The target was a heavy-metal-associated domain-containing protein from a Planctomycetaceae bacterium.

Target sequence: MRFGALTVGLCLLAAQAIAGEVQVSDVHLCCGKCLTGATKALTGIEGVSAPRANKQTSKVTFTATNMEAAKAGVAALAKAGFYGSAKLGDEAVPAPPSGIEAGAKGDGASISGVHLCCGGCINAAEGAITSVDGVTGVTSDGKAGTMTVTGKGISLEALLSALHESGFHGSVK

Starting binder sequence: GFENLSEEQREFVKDYLEDADVAKYLTEEQLREYGEDFIEEIEDEGVELDEEFKEKIRENAKNPRFWRILKRLFQ

Co-folded model of the target and the binder:
């Protein structure tokens, strides 16, 4: 029993030392401003280079020197409102923590930092939010990147999960 | 081409081009796509562009410098 922790630690260390291409799949990229916004989010990050966003494939890619740089790139995309399933080579890059307390519910929510650059972004993000149980209304401010959600008994984690399934990220309160 | 924009239209174009300095990271195909999307989005905002001017945008869209220069015009 005391020896199992050593084995797990060795596996984790070996997995974190991979340089290569990070592929972030199923990102919402509907317009030219999405392409430039996702690309910009990946500039100026130590260990991150060669950013590329592809509208046709819904992928954002970049080169990372190690798993720490890969995590930093994914976190920067999320901060800019973009989300997707990320891999460095064949290894999953973990998503940043949601900041949402487990089981948190409310009769409304505020979501910020969503990439709402055009009508297509707004329509897709609102469609994702309205699919969540308990939501009766949503309004968006595209320039501010914010959404205001109204309803009853709404799971905050479900709101974020719905956004993630549509390729968006946001800070849910 | 852009001399008759309303204040609202001018702000729309300025916001659209906010991150255009990253054009140097895009491929020629992505820049062509960006150019087509730009034309579509500004026409949806009510900007009137004749076909000659749209073709000029399409021809120059592949050059990242074009987007940098265009962004400066709206600063």
């Amino acid at each position: 029993m005391r020896f199992g922790a050593l084995t797990v630690g060795l596996c984790l260390l070996a997995a974190q030392a991979i340089a290569g291409e990070v592929q972030v799949s199923d990102v919402h990229l509907c317009c030219g401003k999405c392409l430039t916004g996702a690309t910009k989010a990946l500039t100026g990050i130590e260990g991150v280079s060669a950013p590329r966003a592809n509208k046709q494939t819904s992928k954002v890619t970049f080169t990372a020197t190690n798993m720490e740089a890969a995590k930093a790139g994914v976190a920067a995309l999320a901060k800019a409102g973009f989300y997707g399933s990320a891999k460095l080579g064949d290894e999953a890059v973990p998503a940043p923590p949601s900041g949402i307390e487990a089981g948190a519910k409310g009769d409304g929510a505020s979501i910020s930092g969503v990439h709402l650059c055009c009508g297509g972004c707004i329509n897709a993000a609102e469609g994702a939010i309205t699919s969540v149980d308990g939501v009766t209304g949503v309004t968006s401010d595209g320039k501010a990147g914010t959404m205001t959600v109204t309803g009853k008994g709404i799971s905050l984690e479900a709101l974020l999960s719905a956004l993630h399934e549509s390729g968006f990220h946001g800070s849910v309160k | 081409g852009f001399e008759n924009l309303s204040e609202e239209q001018r702000e729309f174009v300025k916001d659209y081009l906010e991150d255009a300095d990253v054009a140097k990271y895009l491929t020629e195909e992505q820049l062509r796509e960006y150019g087509e999307d730009f034309i579509e989005e500004i026409e949806d905002e009510g900007v009137e562009l004749d076909e000659e001017f749209k073709e000029k945008i399409r021809e120059n869209a592949k050059n990242p410098r074009f987007w940098r220069i265009l962004k400066r015009l709206f600063q």

All structures and binding outcomes described here were predicted from computed models of the interface, and none was measured.

The first mutant carried Gln30Leu, in the second helix of the binder, where the glutamine had formed a hydrogen bond to the backbone of target Ala53. The predicted effect on binding was unfavorable, and the starting design remained the parent. The mutant could not be placed on the target with confidence, so its contacts were unknown. A leucine side chain cannot form hydrogen bonds, and it may have been a poor neighbor for the polar backbone of this target strand.

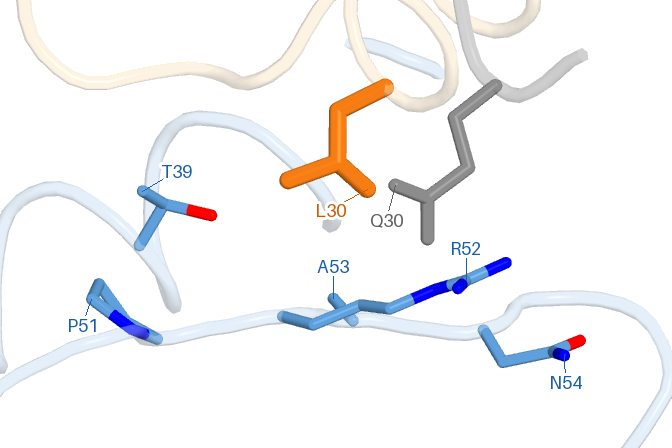
Gln30Leu is shown near target Arg52, Ala53 and Asn54, with the old side chain in gray, the new one in orange and the target's residues in blue. Throughout, dashed lines are the polar contacts of just the one model drawn; the text counts only contacts that most of the models share.

Further along the same helix, Asp37Asn replaced an aspartate that had made a salt bridge with target Lys55 and a hydrogen bond to the backbone of target Gly32. Here the computed verdict was unfavorable, and the change was not kept. Again, no reliable binding pose emerged. Asparagine has nearly the shape of aspartate and can still form hydrogen bonds, but it is uncharged, which suggested that the negative charge facing Lys55 was the property that mattered.

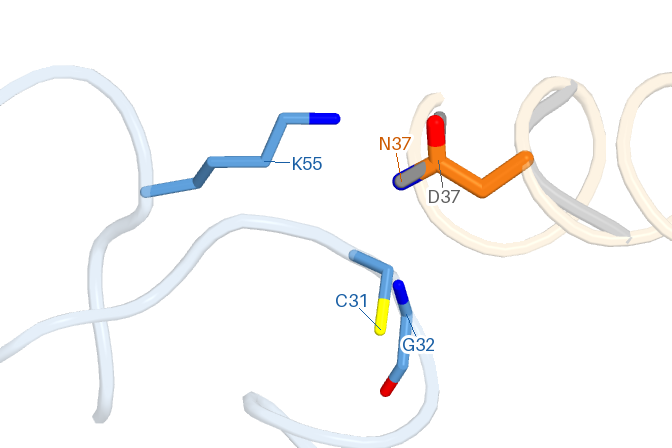
Asp37Asn is shown laid onto the parent's pose, with target Cys31, Gly32 and Lys55.

The next mutant combined Val22Ala and Leu26Phe. Val22, in the binder's first helix, had rested against target Thr36, Thr39 and Lys40, while Leu26, in the following loop, had only grazed Thr36 and Thr39. This mutant was expected to bind more strongly than the parent, and it became the new parent. Ala22 kept all of the valine's partners, Phe26 lay against target Leu35 and Thr36, and binder Asp19 gained contact with target Gly37. The smaller residue may have let the two helices sit closer while the aromatic ring filled space that leucine had left open. Because the changes came together, neither could be credited alone.

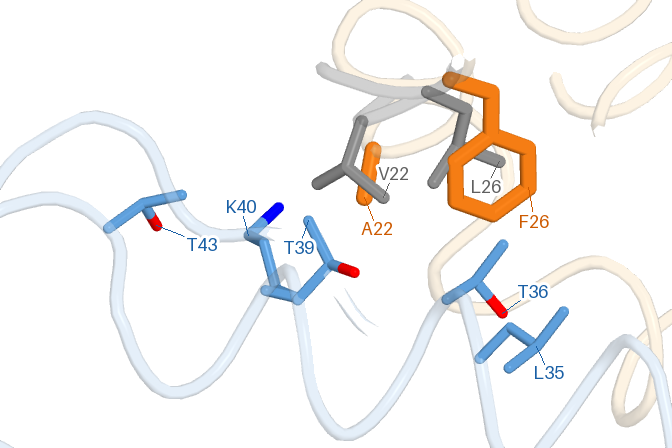
Val22Ala and Leu26Phe are shown with target Leu35, Thr36, Thr39, Lys40 and Thr43.

Arg68Leu altered a residue in the binder's fourth helix that had made no lasting contact with the target. Its modeled effect on binding was favorable, and it was carried forward. The leucine made no lasting contact either, so the contacts did not explain the result. An indirect effect on the binder's fold or overall charge was possible, but remained conjecture.

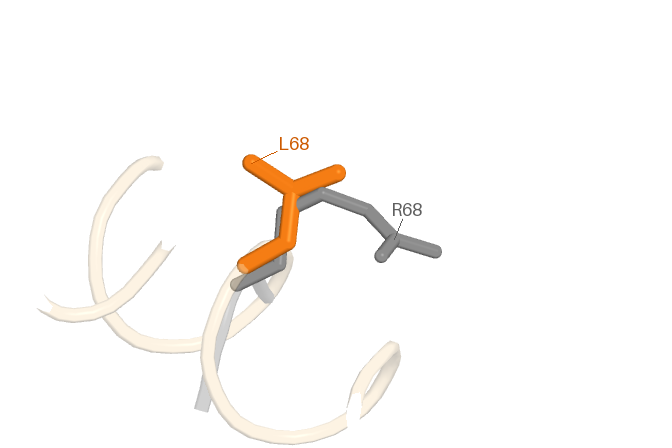
Arg68Leu is shown alone, since no target residue lies close enough to be drawn.

Glu11Val and Glu18Leu together replaced two acidic residues in the binder's first helix. Glu11 had formed a salt bridge with target Lys143, and Glu18 had by this stage only brushed target Lys33. For this pair, the predicted verdict on binding was unfavorable, and the parent was retained. Val11 made only marginal contact with Lys143, and Leu18 had no persistent partner on the target. The mutant had given up negative charge near two lysines with little hydrophobic contact in return, which probably accounted for the loss, although the share due to each change was unresolved.

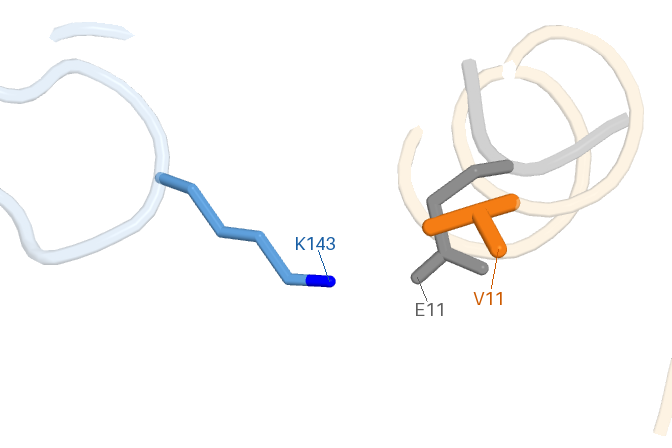
Glu11Val is shown with target Lys143.

Glu41Asp shortened a side chain in the binder's second helix that had been in slight contact with target Cys31. Binding was expected to be about on par with that of the parent, which therefore kept its glutamate. The aspartate formed a hydrogen bond to the backbone of target Gly32. Either acid seemed acceptable at this position, and the new bond brought no evident net benefit, perhaps because polar groups must give up bonds to water in order to pair with each other.

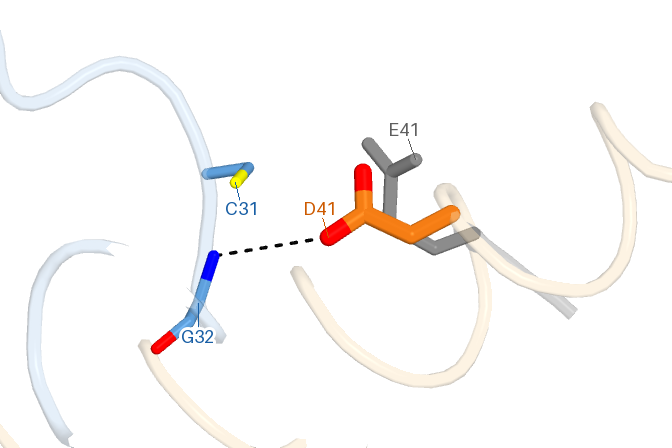
Glu41Asp is shown with target Cys31 and Gly32.

Phe26Gln returned to the binder's loop, where the phenylalanine ring lay against target Leu35, Thr36 and Thr39 in the parent. The predicted effect on binding was strongly unfavorable, and phenylalanine was kept. The model gave no dependable arrangement of the two proteins. Leucine and the methyl groups of threonine offer a nonpolar surface, which a flexible, polar glutamine would be expected to cover poorly. This showed that the parent depended on position 26 in the model, though it did not isolate the earlier gain over leucine.

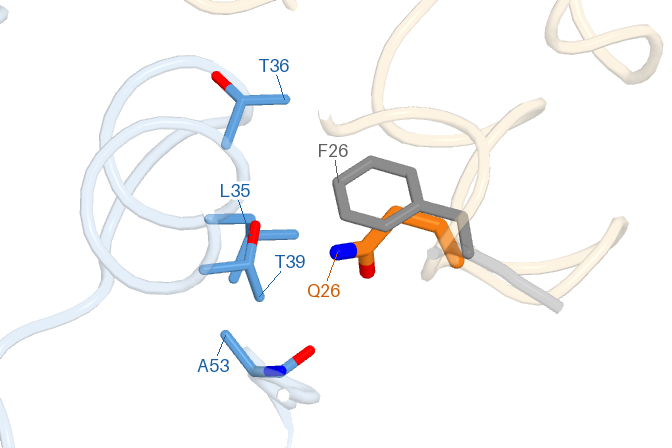
Phe26Gln is shown with target Leu35, Thr36, Thr39 and Ala53.

Ala22Thr introduced a branched, hydroxyl-bearing side chain where the binder's alanine had nestled against target Thr36, Thr39 and Lys40. The computed verdict on binding was unfavorable, and the parent stood. Thr22 formed a hydrogen bond to the backbone of Thr36 and still touched Thr39 and Lys40, while binder Glu33 gained a salt bridge with target Lys55. However, binder Asp19 and Asp21 both lost their salt bridges with Lys40, and Asp19 lost contact with target Gly37. The added bulk appeared to have shifted the binder's first helix, at a cost that the new polar contacts did not repay.

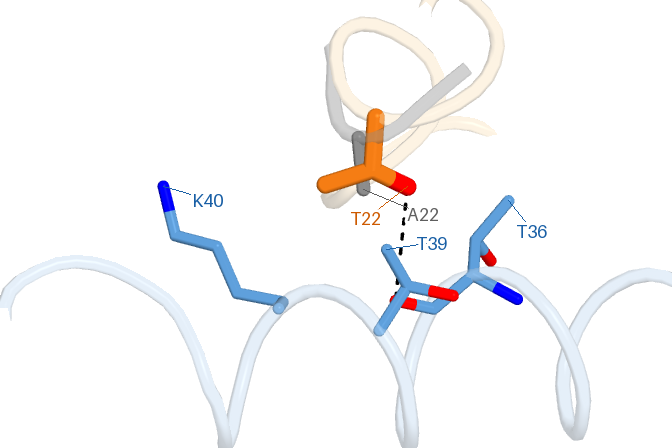
Ala22Thr is shown with target Thr36, Thr39 and Lys40.

At the same position, Ala22Ile placed a larger, wholly nonpolar side chain against the alanine's partners, target Thr36, Thr39 and Lys40. This mutant was expected to bind far more weakly than the parent and was set aside. Isoleucine touched the same residues, but binder Asp19 lost contact with target Thr36 and Gly37, and binder Asp21 lost its salt bridge with Lys40. As with threonine, the damage appeared among the neighbors, suggesting that a bulky residue wedged the helices apart even while its own contacts looked intact.

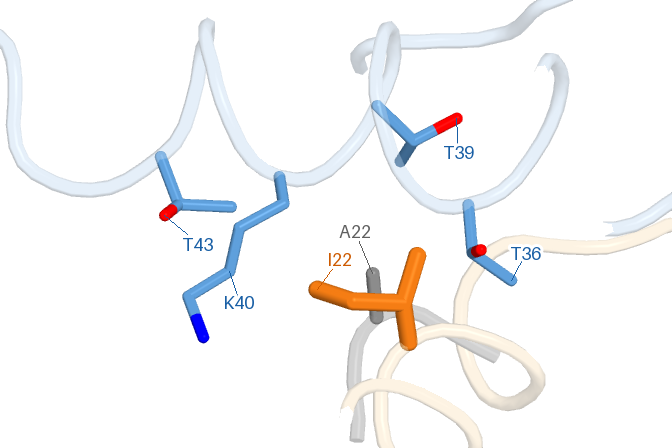
Ala22Ile is shown with target Thr36, Thr39, Lys40 and Thr43.

Tyr25Thr lay about a helical turn further along the binder, where the tyrosine had covered target Thr39, Thr43 and Pro51. Its modeled effect on binding was strongly unfavorable, and tyrosine was retained. The threonine only skimmed Thr39, Pro51 and Arg52 of the target. Binder Glu33 gained contact with target Lys55, but Ala22 lost contact with target Lys40, and Asp19 with target Gly37. Aromatic rings pack well against proline, and threonine was probably too short to span this patch and steady the end of the binder's helix.

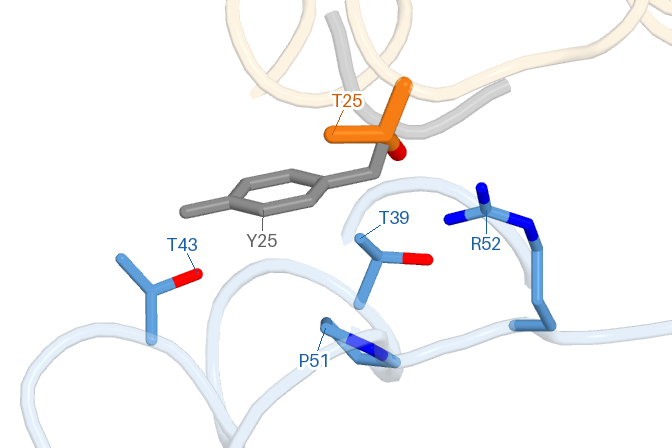
Tyr25Thr is shown with target Thr39, Thr43, Pro51 and Arg52.

Glu33Asn and Tyr34Asn changed adjacent residues in the binder's second helix. Glu33 had been hydrogen-bonded to target Gln56, and Tyr34 had lain over target Gly32 and Thr36. The predicted verdict for the pair was strongly unfavorable, and neither change was kept. The mutant's position on the target was too uncertain for contacts to be assigned. Glycine leaves a flat surface that a ring can cover but asparagine covers poorly. The loss of that ring, the loss of a negative charge and asparagine's low helix propensity could all have contributed.

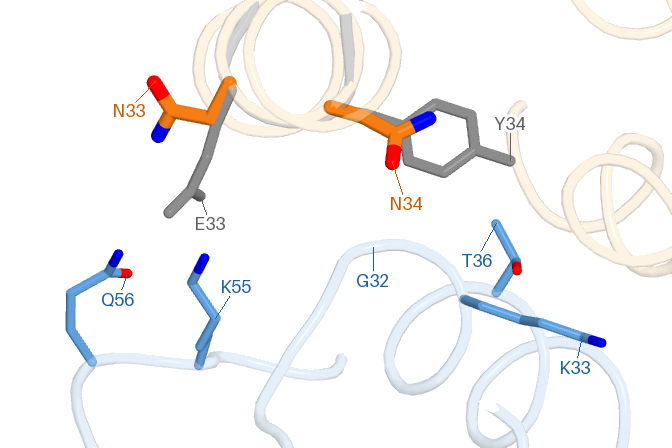
Glu33Asn and Tyr34Asn are shown laid onto the parent's pose, with target Gly32, Lys33, Thr36, Lys55 and Gln56.

Ala23Leu enlarged a residue in the binder's first helix that had made no sustained contact with the target. Binding was expected to be stronger than that of the parent, and this mutant took its place. Leu23 reached target Thr36, binder Asp21 gained close contact with target Lys40, and binder Glu33 formed a salt bridge with target Lys55. Binder Lys71 also no longer lay near the like-charged Lys40, although Asp19 lost its salt bridge with Lys40 and its contact with Gly37. Unlike its neighbor at position 22, this site apparently had room to spare, and added nonpolar contact with Thr36 was a plausible source of the gain.

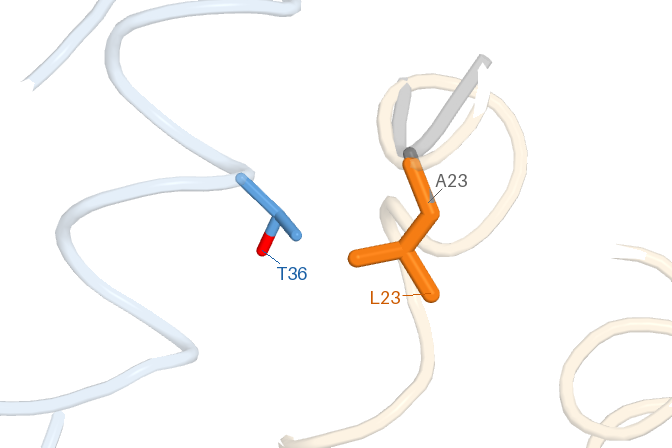
Ala23Leu is shown with target Thr36.

Ala22Gly and Asp37Ala trimmed a side chain in each of the binder's first two helices. Ala22 had sat against target Thr36, Thr39 and Lys40, and Asp37 had formed a salt bridge with target Lys55. The computed effect on binding was strongly unfavorable, and the parent was unchanged. No trustworthy pose was obtained. Removing the charge at position 37 had already been unfavorable with asparagine, and glycine both lacks a methyl group and tends to destabilize helices. Either could have been responsible, so the pair did not establish how glycine alone would fare.

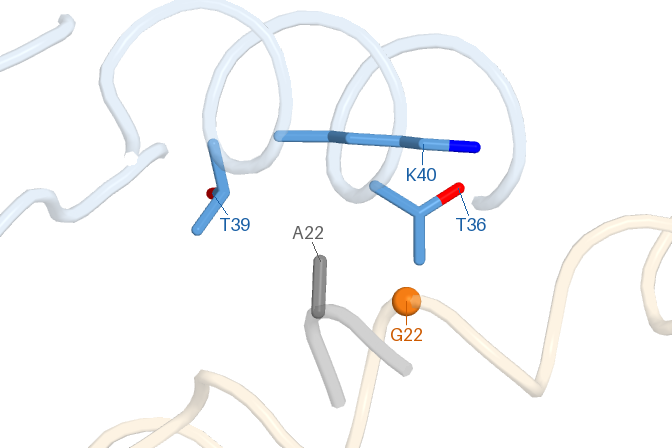
Ala22Gly is shown with target Thr36, Thr39 and Lys40.

Ala22Glu brought a long, acidic side chain to the site where the binder's alanine met target Thr36, Thr39 and Lys40. The modeled verdict on binding was unfavorable, and alanine stayed. Glu22 kept those contacts and added a hydrogen bond to target Thr43, but formed no salt bridge with Lys40. Meanwhile, binder Asp21 lost both its packing and its salt bridge with Lys40, and binder Tyr25 lost contact with Thr43. Like threonine and isoleucine, glutamate seemed to find room only at its neighbors' expense, which pointed to size as the common constraint.

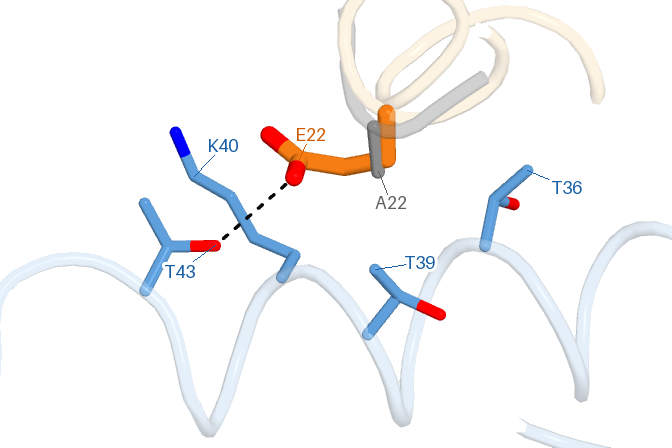
Ala22Glu is shown with target Thr36, Thr39, Lys40 and Thr43.

Gln30Asp revisited the binder glutamine that was hydrogen-bonded to the backbone of target Ala53. This mutant was expected to bind about as well as the parent and was not carried forward. The aspartate exchanged the backbone bond for a salt bridge with target Arg52. Together with the earlier leucine result, this suggested that position 30 benefited from a polar link to the target strand, but that either partner would serve.

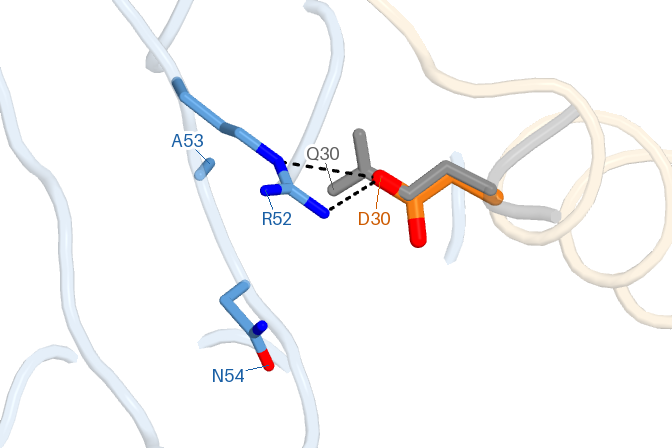
Gln30Asp is shown with target Arg52, Ala53 and Asn54.

Glu33Lys reversed the charge of a binder residue that, in the parent, formed a salt bridge with target Lys55 and a hydrogen bond to target Gln56. The predicted effect on binding was unfavorable, and glutamate was retained. The new lysine kept only a glancing contact with Gln56, and binder Tyr16 no longer rested against target Lys33. The likely cause was the loss of both polar interactions, possibly compounded by repulsion from Lys55.

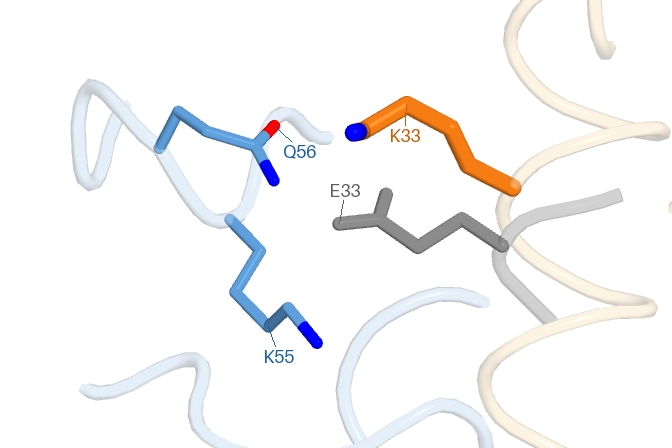
Glu33Lys is shown with target Lys55 and Gln56.

The best design overall thus carried Val22Ala, Ala23Leu, Leu26Phe and Arg68Leu. Its interface was modeled with confidence, and it was predicted to bind far better than the starting design.

Final binder sequence: GFENLSEEQREFVKDYLEDADALKYFTEEQLREYGEDFIEEIEDEGVELDEEFKEKIRENAKNPRFWLILKRLFQ

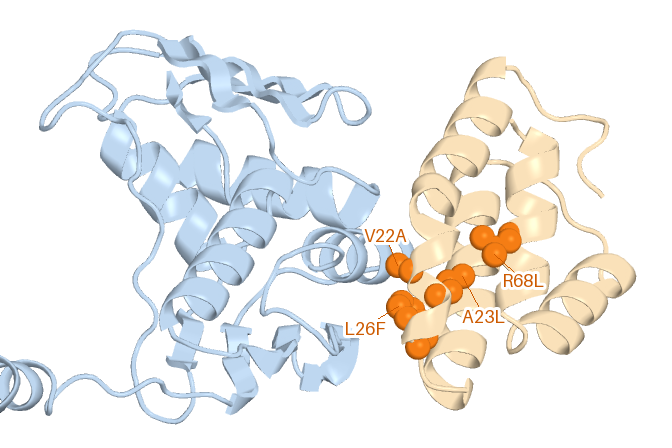
The whole final complex is shown with the target in pale blue, the binder in pale orange and the side chains that differ from the start as orange spheres.

Taken together, the predictions favored a close, largely nonpolar fit along the target helix from Gly32 to Lys40. Binder position 22 was best served by alanine, whereas position 23 had room for leucine against target Thr36. Aromatic rings suited position 25, over target Thr39, Thr43 and Pro51, and position 26, against Leu35 and Thr36. Binder Tyr34 covered Gly32 and Thr36, although it was changed only as part of a pair, and Tyr16, which lay against Gly32 and Lys33, was never varied. Leucine was also preferred at position 68, for reasons the contacts did not reveal.

Around this core, the predictions favored acidic binder residues facing the target's lysines, most clearly Glu33 and Asp37 opposite Lys55. Asp19 and Asp21 beside Lys40, and Glu11 opposite Lys143, fitted the same pattern without having been tested alone. Position 30 accepted glutamine or aspartate, and position 41 either acid. The changes to avoid, according to the models, were added bulk at position 22, polar replacements for the aromatic rings, leucine at position 30, and removal or reversal of the negative charge near target Lys55.